Engineer: The surface to be bound here is chemically mixed. Acidic side chains crowd around a few aromatic and greasy ones, with the odd lysine between them, so a binder has to satisfy charge without giving up hydrophobic contact. The target is an N-acetyltransferase domain-containing protein from Flavobacteriales, and the binder is a nanobody. Both are numbered sequentially along the chains shown.

Target sequence: MIYLRNLTIDDFDYLNSVENNKSFWKYSYQNKNYSKEDLIKFIYDSQLPLEQTNQIRFVICKTETDEPLGFIDLFEINFTKSQAGISILISNSENRSRGYGKLSVKKICEYARKELKIKNLYCNISIDNILSLNFFKSVGFKEISKNNNLYVSSIDNHQESIIQMKCI

Starting nanobody: QVQLQESGGGLVQPGGSLRLSCAASGFTISSHVLRWYRQAPGEEREFVAFINKFGDDINYADSVKGRFTISRDNGKNTLYLQMNSLKPEDTAVYFCVASLTPKKKSWGQGTQVTVSS

Predicted complex (target, then binder):
């Protein structure tokens, strides 16, 4: 139903439409549009050797059509500790209840285990992001800690608590 | 310059088998996801099978699961579809497709498969 592929320069229009969609900014530090130059640099940096960046972004695509459905990332990859962070975004709300997220997590866990030898995946979710918390619980992640972090910005001045979850 | 050419179609009795081939020229398939589609007369084009660039992620339409097998031989720059236990409803023109970029696909011309007693 879905497959994962690397981000390429041909994804610029899609990346631009997602990253500059303010509806996704609620649980992120983003407070202004990314420029064309910012997004192009992000795409090229994402193609650097994994050992250099310790992160990778995949585009989630439908197997039947190649339609892009969102992104799934590994970040803060630590080969010594055998761990990495995971993040997922399904870009269209109509697609979020169709199991694409669950399939994507399954595939990236297989990739991490088989190709990277990474055993431990975690995510850090804002306590107010109930949809993401419930999603990660449904795919086998469990809360392991709660960190009260204060995020102060000249633009949004908000305080946020973060729940760390791990797939056991 | 980029071209896909299907072969191996034909007339076969119900329950029979055919192996379709799709030879690529002007590019190497090793870097691309590949698909088979089919189109029966008067119907929309229908997804049949998908294979990723490594050959380790494969998906089928429900109507062909267990009967059809997609494979790739990067050394021969060729995609295959092994079709077993063929049924009259499998009658269609079969197309191979390569996704060259997220926005650009290369389609073969198609090969006819006819399943009839």
């Amino acid at each position: 139903m879905i497959y994962l592929r690397n981000l390429t320069i041909d994804d610029f229009d899609y990346l631009n439409s997602v990253e500059n969609n303010k509806s996704f900014w609620k649980y992120s530090y983003q407070n202004k549009n990314y420029s064309k130059e910012d997004l192009i640099k992000f795409i090229y940096d994402s193609q650097l050797p994994l050992e250099q960046t310790n992160q990778i972004r995949f585009v989630i695509c439908k197997t039947e059509t190649d339609e892009p459905l969102g992104f799934i990332d590994l970040f803060e990859i630590n080969f010594t500790k055998s761990q990495a962070g995971i993040s997922i975004l399904i870009s269209n709300s109509e697609n979020r209840s169709r199991g694409y997220g669950k399939l994507s997590v399954k595939k990236i866990c297989e990739y991490a285990r088989k190709e990277l030898k990474i055993k431990n995946l975690y995510c850090n979710i804002s306590i107010d992001n109930i949809l993401s918390l419930n999603f990660f619980k449904s795919v086998g992640f469990k809360e392991i800690s709660k960190n009260n972090n204060l995020y102060v910005s000249s633009i949004d001045n908000h305080q946020e608590s973060i729940i760390q979850m791990k797939c056991i | 310059q980029v071209q896909l050419q299907e072969s191996g179609g034909g007339l076969v009795q119900p329950g029979g088998s055919l192996r379709l081939s799709c030879a690529a020229s002007g590019f190497t398939i090793s870097s691309h996801v590949l698909r088979w589609y089919r189109q029966a007369p008067g119907e929309e084009r229908e997804f049949v099978a998908f294979i990723n660039k490594f050959g380790d992620d494969i998906n089928y339409a429900d109507s062909v699961k267990g009967r059809f097998t997609i494979s790739r031989d990067n050394g021969k720059n060729t995609l295959y579809l092994q079709m077993n236990s063929l049924k009259p409803e499998d009658t269609a023109v079969y197309f191979c497709v390569a996704s060259l970029t997220p926005k650009k696909k290369s389609w073969g011309q198609g090969t006819q498969v006819t399943v009839s007693s």

What does the starting interface look like, and how far can we trust it?

Analyst: Everything here, structures and binding effects alike, comes from computation; none of these nanobodies has been made or tested. In the starting model, the binder's V33 and F50 lie against the target's Y3, and F50 also touches T63. Binder R35 pairs with D66 and hydrogen-bonds to the backbone of T63. In CDR3, S99 hydrogen-bonds to D66, P102 sits on R5 and D10, K103 pairs with D13, and K105 reaches the backbone of T65. D57 in CDR2 pairs with the target's K107, while framework residues Y37 and F47 meet E64.

Engineer: Round one combines F50L + S99R + P102S. That touches the aromatic contact with Y3 and T63, the hydrogen bond to D66, and the proline on R5 and D10. What happens?

Analyst: The combination is predicted to be damaging, so the start remains the running best. None of the three new side chains gets a reliable placement. Leucine lacks the aromatic ring that F50 offers Y3, which may contribute, but the three effects can't be separated.

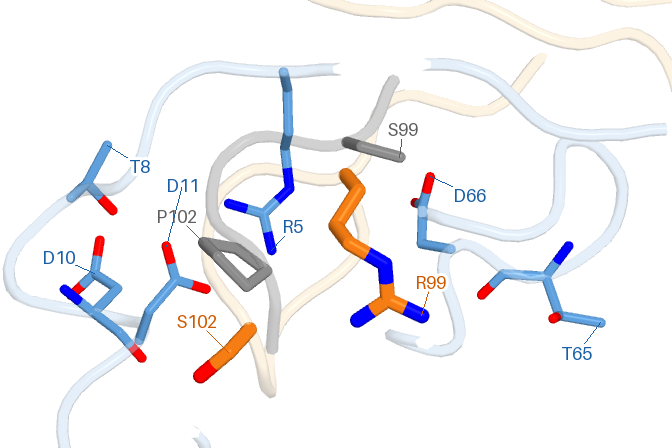
Close-up of P102S and S99R laid onto the earlier design's pose, near target residues R5, D10 and D66, with old side chains gray, new ones orange and the target's residues blue. In every panel, a dashed line is a polar contact in that particular model; some don't hold up in repeat predictions, and the text doesn't count them.

Engineer: Next is N59T + S99N + P102E. N59, in CDR2, rests on T63; S99 and P102 have the contacts you just described. Does this set fare differently?

Analyst: Predicted affinity falls, and the start is kept. Again the new residues have no dependable pose. A glutamate at 102 would bring negative charge towards the target's D10, a plausible source of repulsion, though the other two replacements could matter as much.

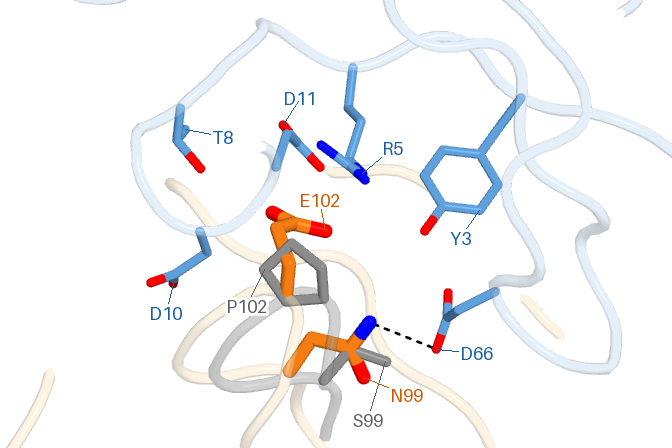
Close-up of P102E and S99N, with target residues R5, D10 and D66 among those drawn.

Engineer: Then V33A + N59W + T101K. V33 touches Y3, N59 touches T63, and T101 in CDR3 only grazes D10. So one side chain shrinks, one grows a large ring system, and one gains a positive charge near an acid. How does that balance out?

Analyst: It is predicted to diminish binding, and nothing is carried forward. No contacts can be assigned with confidence to A33, W59 or K101. Alanine is smaller than valine and has less surface to offer Y3, which is one possible reason; the round doesn't show which replacement costs most.

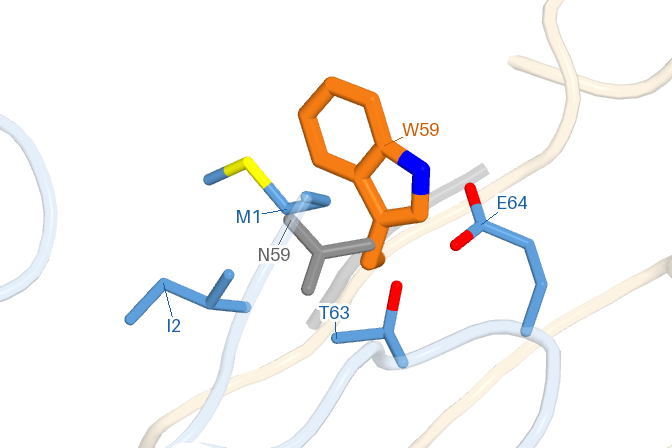
Close-up of N59W, with target residues M1, I2, T63 and E64.

Engineer: N59M + T101N keeps to two of those positions. The old contacts are the same: N59 on T63, T101 at the edge of D10. Is a flexible, greasy side chain at 59 acceptable?

Analyst: Not in this pairing: the prediction is again damaging, and the running best is unchanged. Neither M59 nor N101 is placed reliably. Methionine gives up the polar amide of asparagine, which may suit this spot poorly, but T101N changes at the same time.

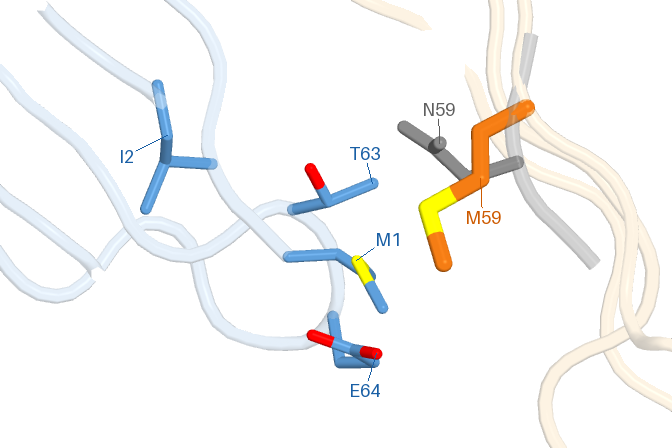
Close-up of N59M, with target residues M1, I2, T63 and E64.

Engineer: What about V33L + T101D? The valine on Y3 becomes larger, and the threonine beside D10 becomes an acid.

Analyst: Predicted binding weakens, so both replacements are dropped. The contacts of L33 and D101 remain unresolved. An aspartate facing the target's D10 sets like charges near each other, a likely penalty, although the leucine may share the blame.

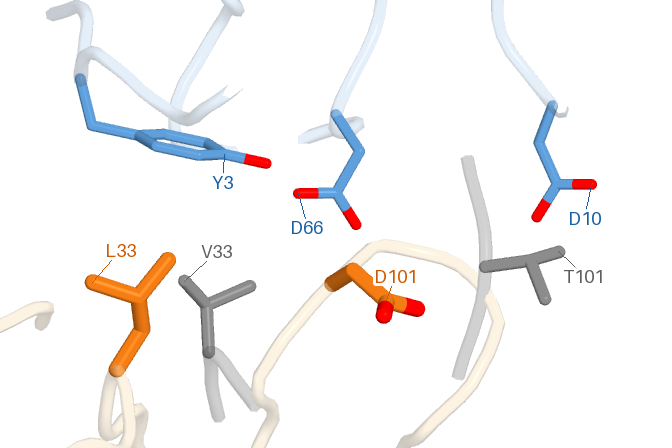
Close-up of V33L and T101D, with target residues Y3, D10 and D66.

Engineer: Now a single replacement, S99N. The serine hydrogen-bonds to D66, and asparagine can also form hydrogen bonds. Is that enough?

Analyst: It isn't: S99N alone is predicted to be damaging, and S99 stays. No trustworthy contact replaces the old one. Since polarity is retained, the larger size of asparagine is the more likely problem.

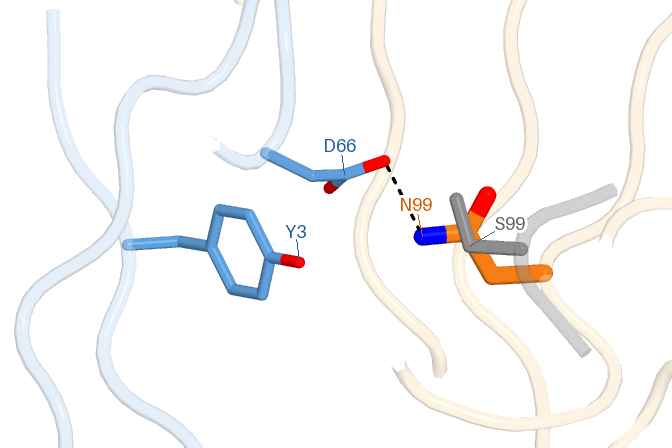
Close-up of S99N, with target residues Y3 and D66.

Engineer: Another single one: N59Q. The amide stays, and the side chain grows by one carbon. The old residue touches only T63. Does the extra length matter?

Analyst: A great deal. N59Q is predicted to boost binding strongly, and it becomes the running best. Q59 now packs on M1 and T63, and its side chain hydrogen-bonds to T63 and to the backbone of I2. Binder F47 also gains contact with T63. One less welcome change is that D56 comes near the target's E115, acid to acid. The longer reach of the amide is the likely source of the gain.

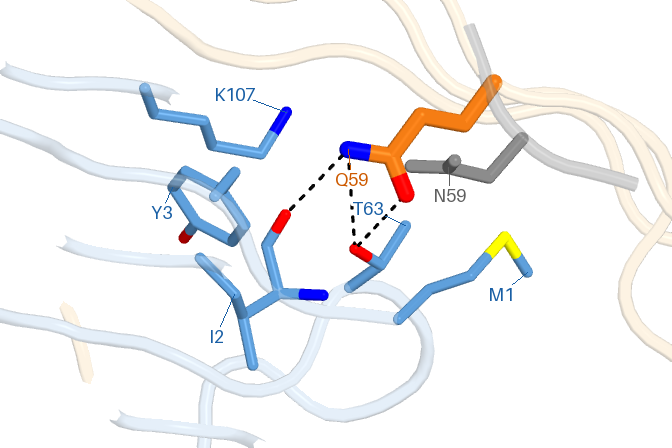
Close-up of N59Q, with target residues M1, I2, Y3 and T63 among those drawn.

Engineer: With Q59 in place, S99Y puts a large aromatic where the small serine hydrogen-bonds to D66. Could it find a partner in Y3 nearby?

Analyst: No such partnership can be read from the model, and predicted affinity falls sharply. The running best keeps S99. Tyrosine has a hydroxyl too, so bulk is again the simplest explanation for the loss.

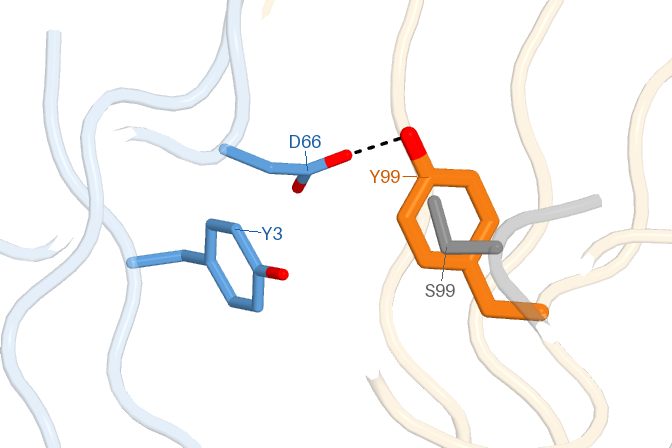
Close-up of S99Y, with target residues Y3 and D66.

Engineer: The next round is V33P + D56N + Q59N. It removes the acid near E115, but it also alters the valine on Y3 and returns 59 to asparagine, in place of the glutamine that holds M1, I2 and T63. Which side wins?

Analyst: The combination is predicted to be severely damaging, and all three replacements are discarded. None of the new residues has a settled pose. The shorter N59 probably can't keep the reach of Q59, but V33P may be costly as well, and any benefit from D56N is hidden.

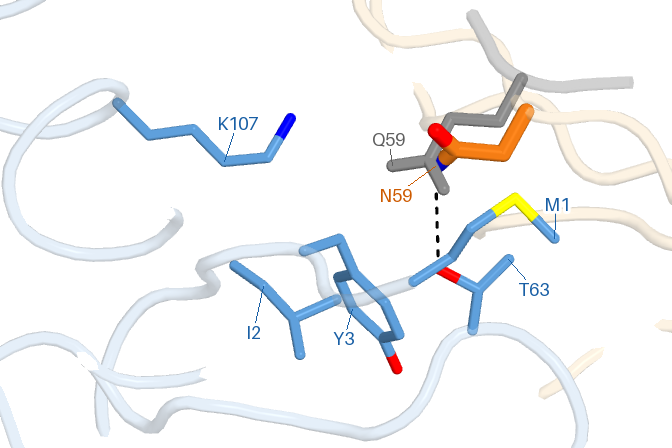
Close-up of Q59N, with target residues M1, I2, Y3 and T63 among those drawn.

Engineer: R35K + N52Q, then. R35 pairs with D66 and hydrogen-bonds to the backbone of T63; N52, in CDR2, has no steady contact with the target. What does the pair do?

Analyst: It is predicted to be advantageous, and both replacements are carried forward. K35 keeps both of the arginine's interactions, while Q52 hydrogen-bonds to the backbone of L4. Nearby, F54 now packs on L4, F58 and Y111, and D56 is no longer close to E115. There are costs: S99 loses its hydrogen bond to D66, and T101 no longer packs on D10. The longer glutamine plausibly helps by reaching L4, but the two replacements are not tested apart.

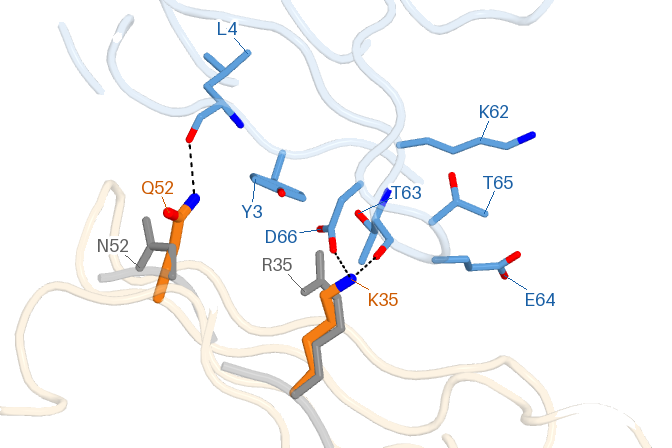
Close-up of R35K and N52Q, with target residues L4, T63 and D66 among those drawn.

Engineer: Now F54W + G55M + T101R. F54 lies on L4, F58 and Y111; G55 has no steady contact; T101 currently hydrogen-bonds to D10. That is a lot of added side chain at once. Is it tolerated?

Analyst: Better than tolerated: predicted affinity rises, and all three join the running best. W54 keeps the phenylalanine's contacts and adds K107. M55 covers E110, Y111, K114 and E115, and R101 packs on D10 and forms a salt bridge with it. Larger hydrophobic surface and opposite charge both fit the gain, with no way to divide the credit.

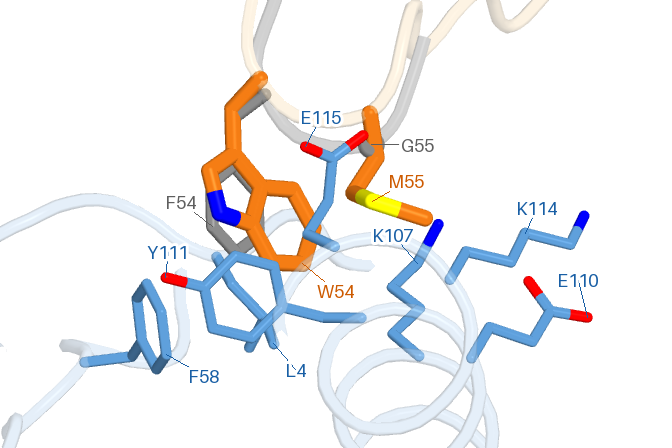
Close-up of F54W, G55M and their surroundings, including target residues L4, F58, K107, Y111 and E115.

Engineer: K35Y + P102V comes next. K35 pairs with D66 and reaches the backbone of T63, and P102 now touches R5, T8 and D10. Can a neutral tyrosine do the lysine's work?

Analyst: Only in part, and the combination is predicted to diminish binding, so K35 and P102 remain. Y35 still hydrogen-bonds to D66 and to the backbone of T63, but without a charge. V102 touches only D10, and neighbouring K103 loses its contacts with D10 and its salt bridge with D13. Weaker charge pairing with the target's acids is a reasonable explanation, whichever replacement causes it.

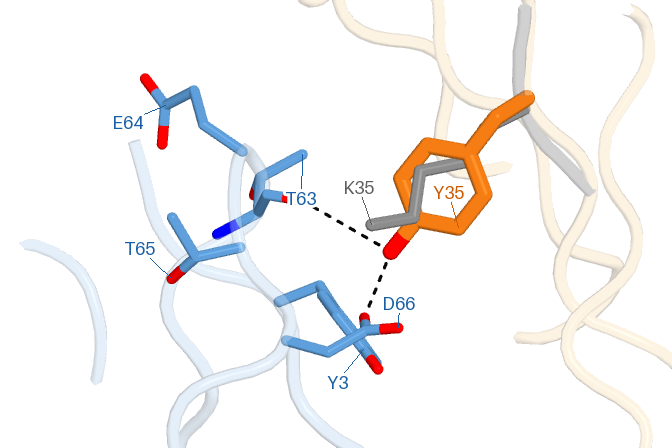
Close-up of K35Y, with target residues Y3, T63 and D66 among those drawn.

Engineer: And K35P + F50S? This changes the lysine that holds D66 and T63 together with the phenylalanine on Y3 and T63.

Analyst: The predicted loss is large, and neither is kept. No believable placement emerges for P35 or S50. Proline has no charge to offer D66 and serine has no ring for Y3, so either could be responsible.

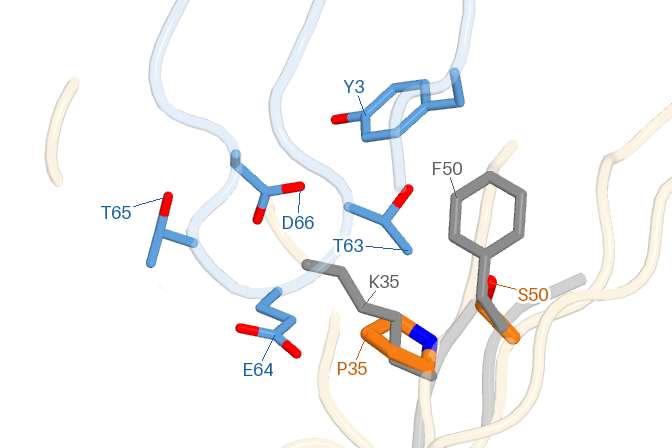
Close-up of K35P and F50S laid onto the earlier design's pose, with target residues Y3, T63 and D66 among those drawn.

Engineer: F50V isolates that second position. Valine is still hydrophobic. Does it hold on to Y3 and T63?

Analyst: Not with any confidence, and this single replacement is predicted to be strongly damaging. F50 stays. Being hydrophobic is evidently not enough here; valine is smaller and has no aromatic ring.

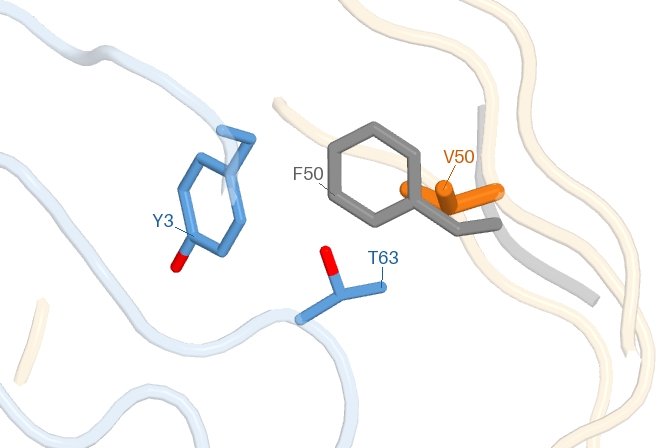
Close-up of F50V, with target residues Y3 and T63.

Engineer: Isoleucine is a little larger. Does F50I recover the same contacts with Y3 and T63?

Analyst: It does, yet it is still predicted to be far worse than the running best, which is unchanged. I50 packs on both residues. Elsewhere, Q52 gains Y3 and W54 gains E115, but W54 loses K107, Q59 no longer packs on T63, and K103 loses its salt bridge with D13. Those shifts don't fully account for so large a drop; the missing aromatic ring is a plausible part of it.

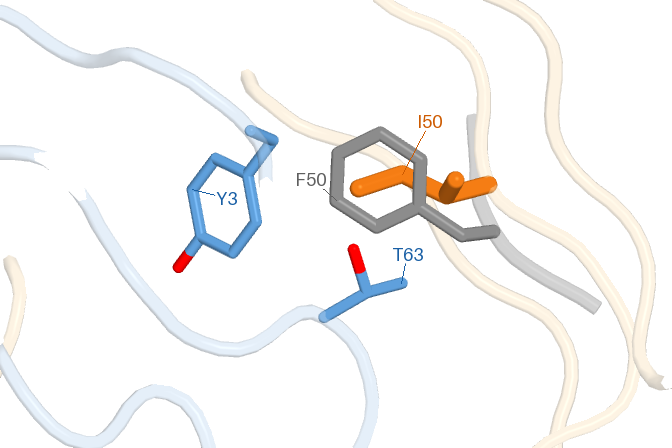
Close-up of F50I, with target residues Y3 and T63.

Engineer: F50D + R101P swaps the phenylalanine on Y3 and T63 for an acid, and the arginine paired with D10 for a proline. What is the verdict?

Analyst: Predicted affinity drops steeply, and both are rejected. Neither new residue is placed reliably. D50 trades a ring for a charge, and P101 cannot form a salt bridge with D10; the round leaves their shares open.

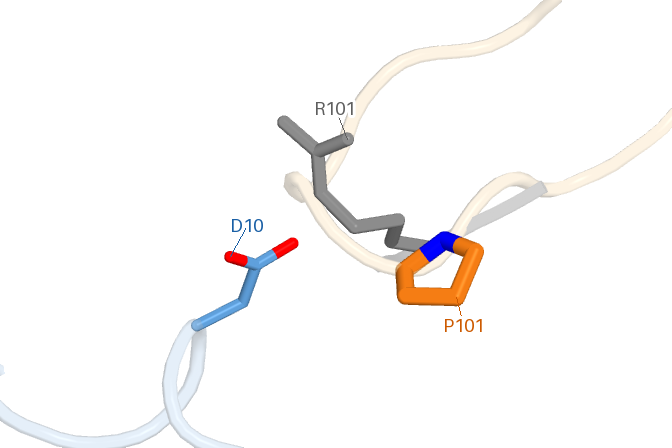
Close-up of R101P laid onto the earlier design's pose, with target residue D10.

Engineer: So which design stands at the end?

Analyst: The one carrying R35K + N52Q + F54W + G55M + N59Q + T101R. It is predicted to bind far better than the start, with a confidently modelled interface.

Final nanobody: QVQLQESGGGLVQPGGSLRLSCAASGFTISSHVLKWYRQAPGEEREFVAFIQKWMDDIQYADSVKGRFTISRDNGKNTLYLQMNSLKPEDTAVYFCVASLRPKKKSWGQGTQVTVSS

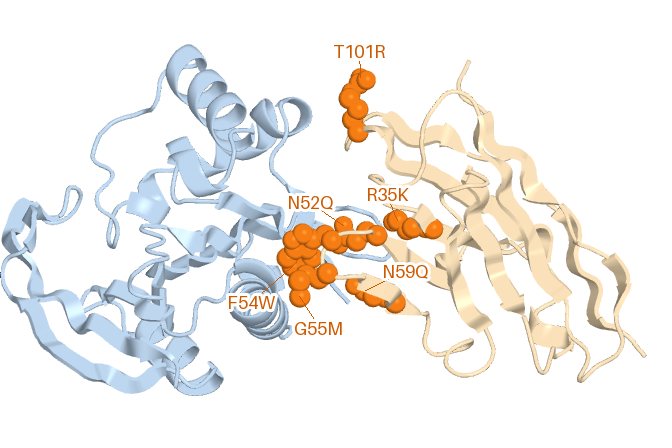
The whole final complex, with the target pale blue, the binder pale orange and the side chains that differ from the start as orange spheres.

Engineer: What does this target want from a binder?

Analyst: The predictions favor an aromatic anchor at 50, facing Y3 and T63. Valine and isoleucine each fail there alone, and leucine, serine and aspartate appear only in losing combinations. At 59 they favor a long amide: N59Q is the clearest isolated gain, and shorter or non-amide side chains bring no improvement.

Around the acids, they favor positive charge. K35 serves D66, R101 serves D10, K103 serves D13, and in the final model K105 also pairs with D66. The support for K35 and R101 comes from combinations, and the other two lysines were never varied. D57 is the useful exception, an acid matched to the target's K107.

Over L4, F58 and Y111, a broad aromatic at 54 with a flexible hydrophobic neighbour at 55 looks favorable, as does glutamine at 52 for the backbone of L4, though none of these is proven singly. Position 99 is best left small, since asparagine and tyrosine both hurt on their own. V33 and P102 are also best kept: every round that changes either one loses, always alongside other replacements.

What to avoid is an acid facing D10, bulk at 99, and loss of the ring at 50. And a preserved contact is no guarantee: isoleucine at 50 still touches Y3 and T63, and its predicted binding falls sharply all the same.